Designing a nanobody against Sm protein F

Target, Sm protein F: MAATMPINPKPFLNGLTGKPVMVKLKWGHEYKGYLVSVDGYMNLQLANTEEHIDGNCTGNLGEVLIRCNNVMYIRGVEEEDEEGEMKD

Starting nanobody: QVQLQESGGGLVQPGGSLTLSCAASGYTGSIQYSGWFRQAPGKENEGVAAIVVSSGSTTYADSVKGRFTISRDNAKDTVYLRMNSLKPEDTAIYYCASWPIDYRENILIFYWGQGTQVTVSS

The site spans the target's N-terminal loop, a helix bearing Pro9 and Phe12, a patch around Met42 and Cys68, and the strand from Met72 to Gly76. The nanobody's CDR3 pairs with that strand through backbone hydrogen bonds, while framework residues Phe37 and Trp112 cover Met42. Numbering is sequential along each chain, not by an antibody scheme.

All structures and outcomes are computed, not measured, with binding judged from a model's rating of each predicted interface. Each trial changes the template, meaning the best nanobody so far.

Trial 1. The changes are Thr59→Asn, Asp102→Leu, Ile107→Tyr and Ile109→Phe. Thr59 meets target Thr4, Ile107 target Phe12, and Ile109 target Tyr73 and Arg75; Asp102 has no steady partner. Is the variant affinity-enhancing, affinity-reducing or neutral? Result: Predicted to be affinity-reducing, so the template stays. The model cannot place it reliably. Two new aromatic rings may crowd CDR3, but no change is isolated.

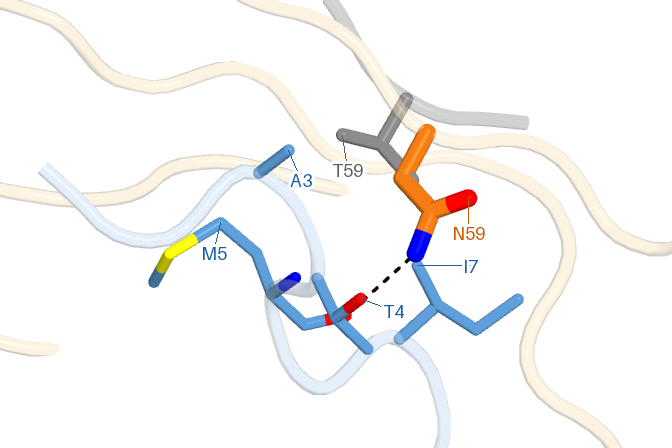
Thr59→Asn near target Thr4, Met5 and Ile7, with the old side chain gray, the new orange and the target blue. Dashes in these pictures mark polar contacts in a single prediction; some don't hold up in repeat predictions, and the text doesn't count them.

Trial 2. The same four positions now take Thr59→Asn, Asp102→Gly, Ile107→Thr and Ile109→Thr. Which label fits: beneficial, detrimental or neutral? Result: Neutral in the prediction, and not adopted. Asn59 hydrogen-bonds to the target's Met5 backbone, Thr107 loses target Phe12, and Thr109 keeps both of isoleucine's partners, perhaps because it is similarly branched. Gains and losses may cancel.

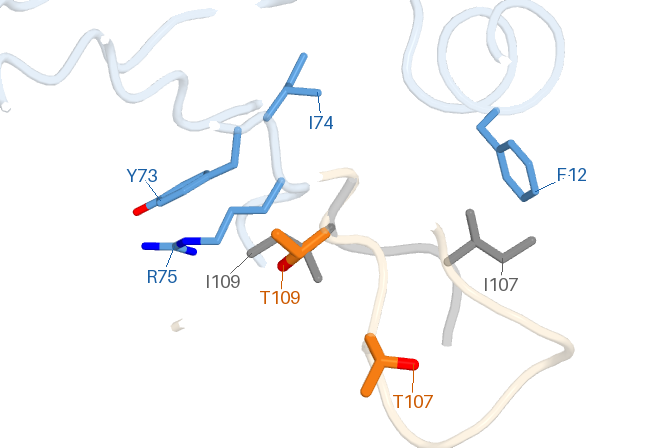
Ile109→Thr and Ile107→Thr beside target Phe12, Tyr73 and Arg75.

Trial 3. Consider Tyr33→Lys, Ile107→Val, Phe110→Tyr and Tyr111→Phe. Tyr33 in CDR1 has no lasting contact. Ile107 touches target Phe12, Phe110 lies against target Pro9 and Phe12, and Tyr111 against target Tyr73. What is the effect on binding? Result: Negative, the model predicts. The binding mode becomes uncertain, leaving no contacts to explain why these mostly conservative changes lose.

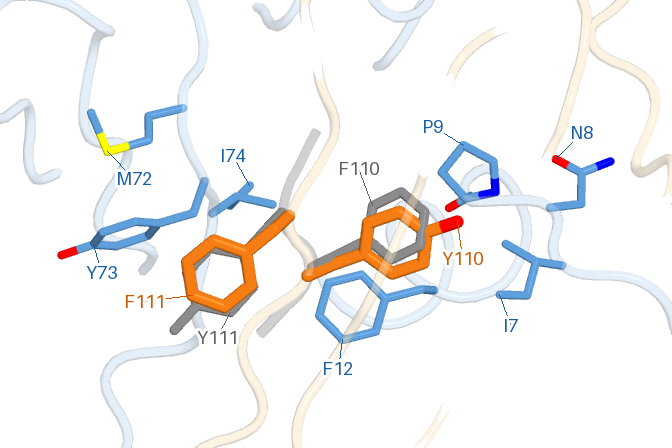
Phe110→Tyr and Tyr111→Phe near target Pro9, Phe12 and Tyr73.

Trial 4. Trp99→Ile replaces a CDR3 residue that only grazes target Pro6. Tighter, looser or the same binding? Result: Predicted looser, with no dependable docking. So faint a contact hardly explains the loss; the ring may instead support the loop's shape in this template.

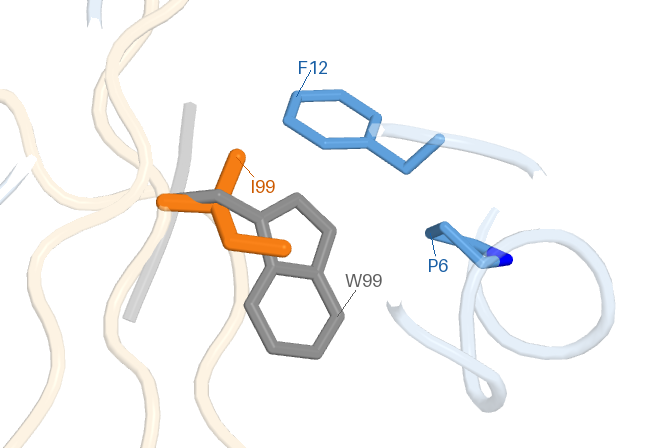
Trp99→Ile overlaid on the template's pose, near target Pro6 and Phe12.

Trial 5. Tyr33→Arg and Asp102→Glu alter residues without steady contacts. With them come Ile109→Thr, beside target Tyr73 and Arg75, and Phe110→Glu, beside target Pro9 and Phe12. How does recognition respond? Result: Predicted recognition suffers greatly, and the complex is poorly defined. A charge in the nonpolar seat of Phe110 is the likeliest cause, though it is not tested alone.

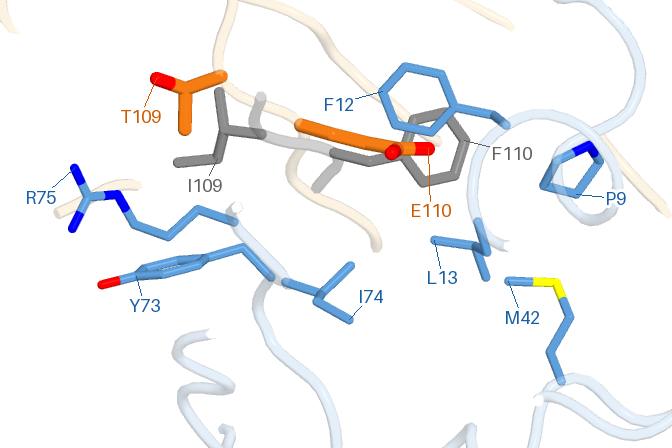
Phe110→Glu and Ile109→Thr overlaid on the template's pose, near target Pro9, Phe12 and Tyr73.

Trial 6. Tyr33→Gln changes a residue with no regular partner, and Phe110→Tyr adds a hydroxyl beside target Pro9 and Phe12. Is that cause for worry or hope? Result: Worry, since binding is predicted to worsen. Without a trustworthy structure, the loss cannot be assigned to either change.

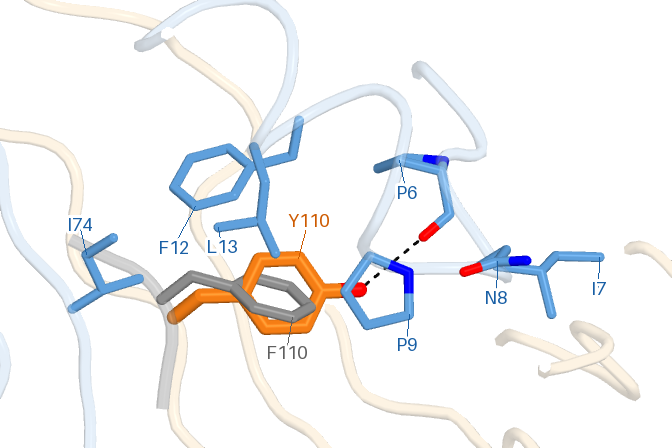
Phe110→Tyr near target Ile7, Pro9 and Phe12.

Trial 7. Ile109→Val shortens the side chain against target Tyr73 and Arg75, and Phe110→Asp replaces the ring against target Pro9 and Phe12. Does affinity rise, fall or hold? Result: Predicted affinity falls sharply, and no clear arrangement emerges. As in trial 5, an acid at 110 probably pays for shedding water while covering little nonpolar surface.

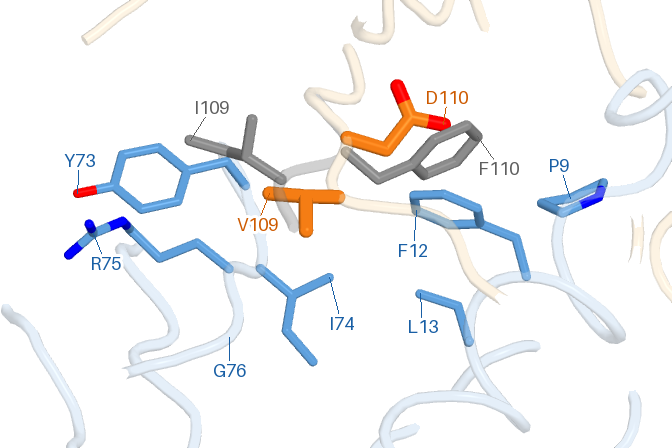
Phe110→Asp and Ile109→Val overlaid on the template's pose, near target Phe12, Tyr73 and Arg75.

Trial 8. The pair is Leu108→Phe and Ile109→Thr. Leu108 makes a backbone hydrogen bond with target Gly76, and Ile109 rests on target Tyr73 and Arg75. Beneficial, detrimental or neutral? Result: Computed as neutral, so the template stands. Phe108 reaches target Phe12 but the Gly76 bond disappears, possibly an even trade. Thr109 again keeps both partners.

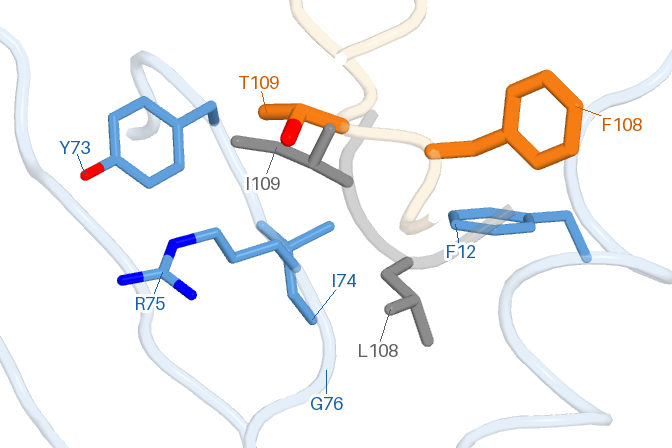
Leu108→Phe and Ile109→Thr near target Phe12, Tyr73 and Gly76.

Trial 9. Leu108→Trp and Phe110→Trp enlarge two residues whose backbones bond to target Gly76 and Ile74, respectively. What is the effect on binding? Result: Negative, by prediction. The model finds no convincing fit, perhaps because two indole rings need more room than the space beside the target's helix offers.

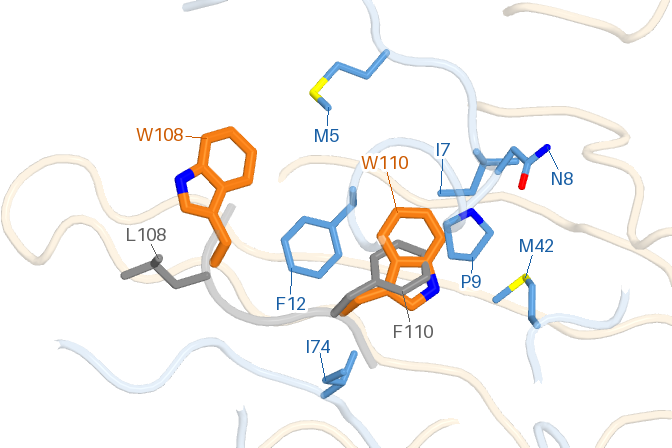
Phe110→Trp and Leu108→Trp near target Pro9, Phe12 and Ile74.

Trial 10. Leu108→Ser sits opposite target Gly76, and Ile109→Phe beside target Tyr73 and Arg75. What is the verdict: tighter, looser or the same? Result: Looser in the model, with the placement unresolved. Phe109 also appears in trial 1, hinting that a ring suits this spot poorly, though serine may contribute.

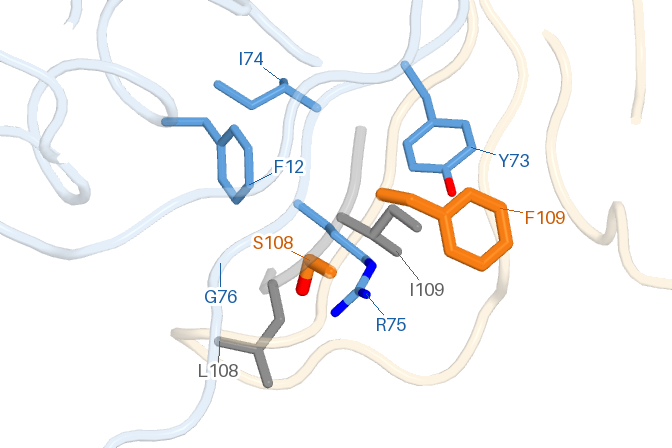
Leu108→Ser and Ile109→Phe along target Tyr73 to Gly76.

Trial 11. Take Tyr33→His, Ile107→Phe, Phe110→Leu and Tyr111→His. Tyr33 lacks a steady contact, Ile107 and Phe110 share target Phe12, and Tyr111 meets target Tyr73. How well is the target recognised now? Result: Predicted recognition suffers, and the geometry is unreliable. Leucine keeps 110 nonpolar but lacks a flat ring, one possible cause among several.

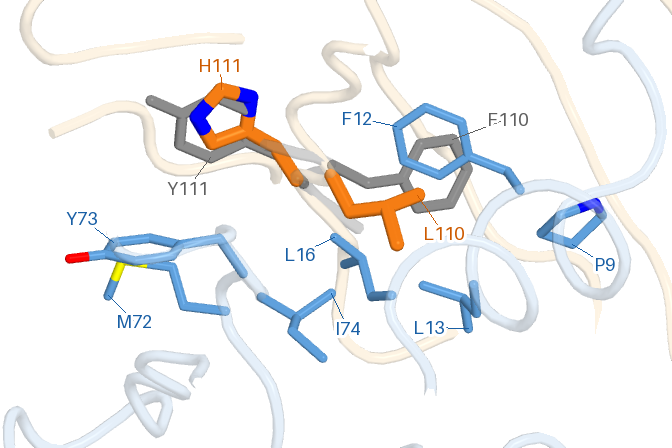
Phe110→Leu and Tyr111→His overlaid on the template's pose, near target Phe12 and Tyr73.

Trial 12. Ile107→Phe changes a contact with target Phe12, and Ile109→Leu one with target Tyr73 and Arg75. Should we be worried or hopeful? Result: Worried, as binding is predicted to worsen greatly. No credible complex shows why. Leucine favors strands less than isoleucine does, but the two changes are not separated.

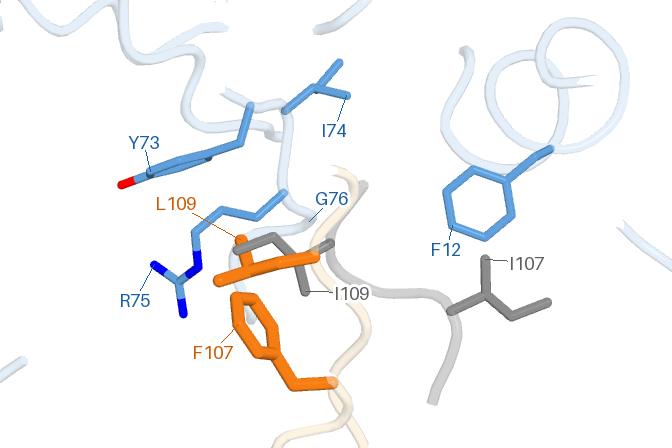
Ile107→Phe and Ile109→Leu overlaid on the template's pose, near target Phe12, Tyr73 and Arg75.

Trial 13. Leu108→Lys lies opposite target Gly76, and Phe110→Gln against target Pro9 and Phe12. Affinity-enhancing, affinity-reducing or neutral? Result: Predicted to be strongly affinity-reducing, with no settled orientation. Glutamine is uncharged, so together with trials 5 and 7 this suggests that losing the nonpolar ring at 110 matters, whatever the charge.

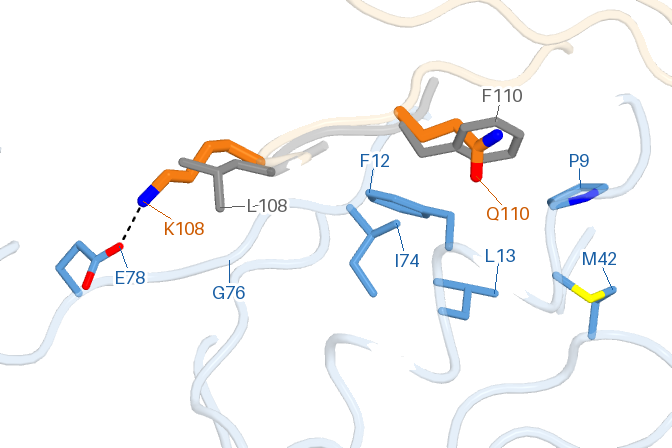
Phe110→Gln and Leu108→Lys near target Pro9, Phe12 and Gly76.

Trial 14. Ala50→Tyr and Val52→Ser in CDR2 join Asp102→Ile and Ile109→Trp. Ala50 brushes target Ile7, Ile109 meets target Tyr73 and Arg75, and the others have no steady partners. Which label applies: beneficial, detrimental or neutral? Result: Detrimental, as modelled, and the docking is doubtful. Another aromatic at 109 accompanies a loss, though Tyr50 could also crowd the target's N-terminal loop.

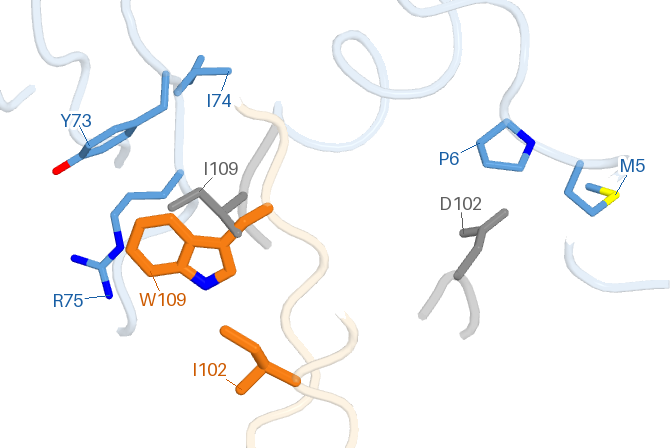
Ile109→Trp and Asp102→Ile overlaid on the template's pose, near target Pro6, Tyr73 and Arg75.

Trial 15. The changes are Ser34→Trp, Leu108→Lys, Ile109→Glu and Phe110→Tyr. Ser34 has no steady contact, Leu108 bonds to target Gly76, Ile109 meets target Tyr73 and Arg75, and Phe110 covers target Pro9 and Phe12. How is binding affected? Result: The predicted effect is positive, and this becomes the template.

The nanobody shifts position. Tyr110 keeps the old contacts and adds a hydrogen bond to the target's Ile7 backbone. Glu109 retains Tyr73 and Arg75, whose positive charge may suit it. Trp34 skims target Ile7, while Lys108 gives up the Gly76 bond and touches the target only lightly. Since Tyr110 appears in the losing trials 3 and 6, the gain probably depends on the combination.

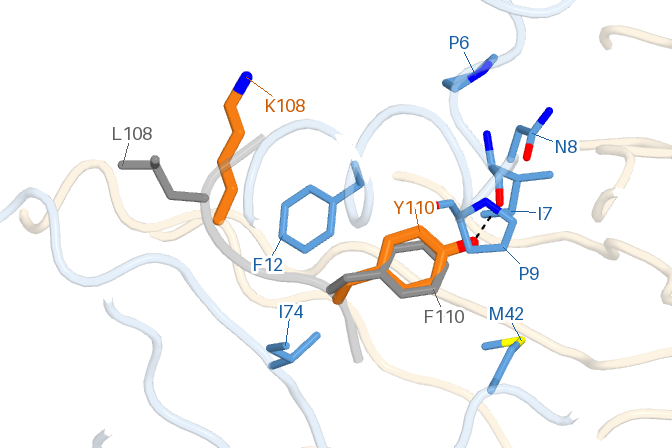
Phe110→Tyr and Leu108→Lys near target Ile7, Pro9, Phe12 and Ile74.

Trial 16. Next come Tyr33→Gln and Trp99→Asn. In this template, Tyr33 rests on target Pro6 and Trp99 on target Phe12. Tighter, looser or the same? Result: Predicted tighter, and both changes are carried forward. Gln33 lies against target Ile7, which Asn99 grazes. Framework Phe37 also gains Ile7 as Ala97 loses it, and the nanobody's Gln39 and Gly42 hydrogen-bond to target Tyr41. Smaller side chains may let the shifted nanobody settle closer. Trials 4 and 6 changed these positions and lost, so context seems important.

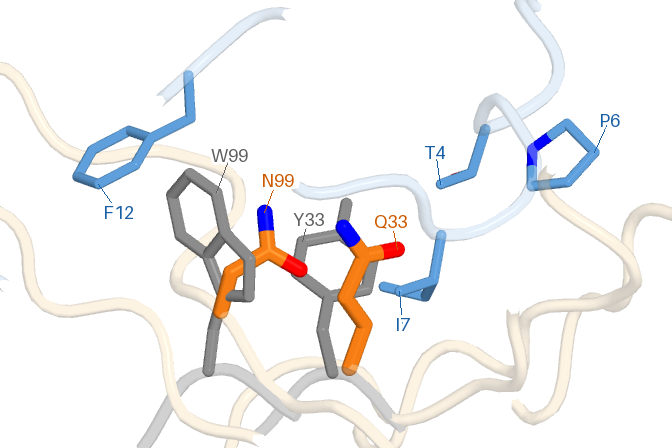
Tyr33→Gln and Trp99→Asn near target Pro6, Ile7 and Phe12.

Trial 17. Ile107→Phe alters a residue that now only brushes target Arg75 and Gly76. What happens to recognition? Result: Predicted recognition improves, giving a new template. Phe107 spreads over target Gly76, Val77 and Glu78, while neighboring Asn106 gains target Leu16 and a backbone bond with Gly76. The ring probably helps extend the strand pairing. In trials 11 and 12 it had other companions, and a template in which 107 faced Phe12.

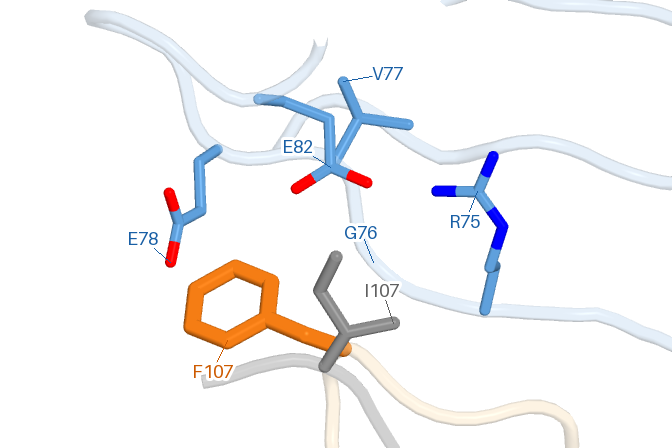
Ile107→Phe beside target Gly76, Val77 and Glu78.

Trial 18. Glu109→Ser changes the residue lying against target Tyr73 and Arg75. Grounds for worry or hope? Result: Worry, since binding is predicted to weaken, and Glu109 stays. Serine keeps Tyr73 but loses Arg75. Uncharged isoleucine and threonine reached both earlier, so lost reach may matter as much as lost charge.

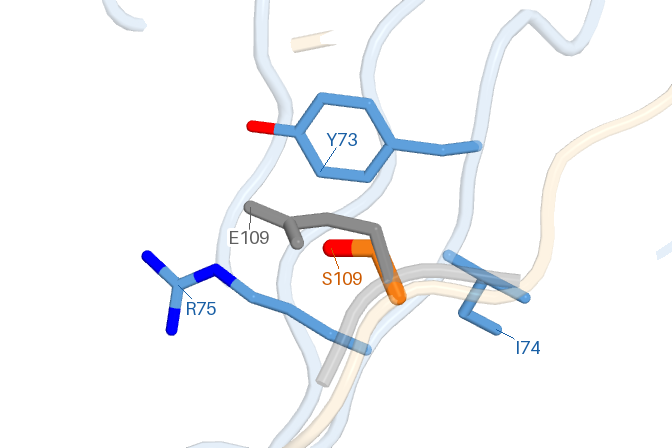
Glu109→Ser beside target Tyr73 and Arg75.

Trial 19. Ser30→Lys in CDR1 and Tyr103→Glu in CDR3 replace residues with no lasting target contact. Does affinity rise, fall or hold? Result: Predicted affinity roughly holds, and neither change is kept. Lys30 finds no partner and Glu103 only skims target Asn8, Pro11 and Phe12, so both seem peripheral.

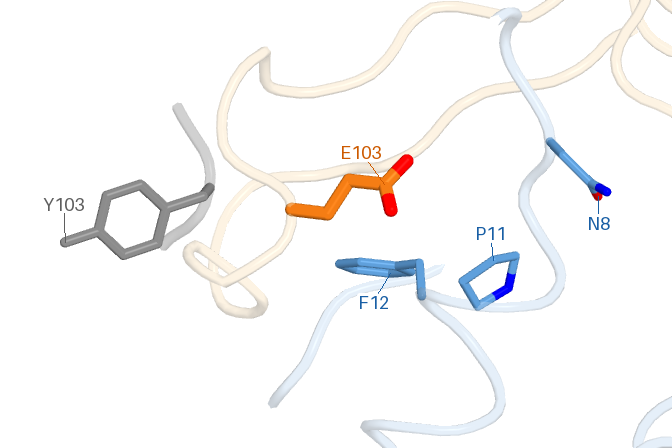
Tyr103→Glu near target Asn8, Pro11 and Phe12.

The best design comes from trial 17 and carries Tyr33→Gln, Ser34→Trp, Trp99→Asn, Ile107→Phe, Leu108→Lys, Ile109→Glu and Phe110→Tyr. Its predicted binding is far better than the start's, although the model is only moderately confident of the interface.

Final nanobody: QVQLQESGGGLVQPGGSLTLSCAASGYTGSIQQWGWFRQAPGKENEGVAAIVVSSGSTTYADSVKGRFTISRDNAKDTVYLRMNSLKPEDTAIYYCASNPIDYRENFKEYYWGQGTQVTVSS

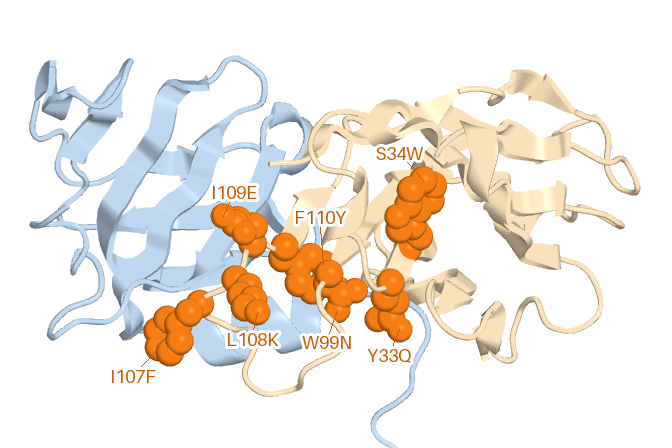
The final complex, with the target pale blue, the nanobody pale orange and the changed side chains as orange spheres.

The predictions favor a binder that pairs with the target's strand at Met72, Ile74 and Gly76, using the backbones of nanobody residues 112, 110 and 106. Position 110 wants a six-membered aromatic ring against target Pro9 and Phe12; in the final design, tyrosine also bonds to the target's Asn8 backbone. Position 109 needs enough reach for target Tyr73 and Arg75, as glutamate provides. In the shifted pose, phenylalanine suits 107, and the smaller, polar pair Gln33 and Asn99 suits the region around target Ile7. Phe37 and Trp112 cover the target's Pro9 and Met42 patch, but are never varied.

The predictions disfavor serine at 109 and, on evidence from combined changes only, aromatics at 109 and acids or glutamine at 110. Several changes in the best design first appear in losing variants, so each is best judged alongside its neighbors and in the current pose.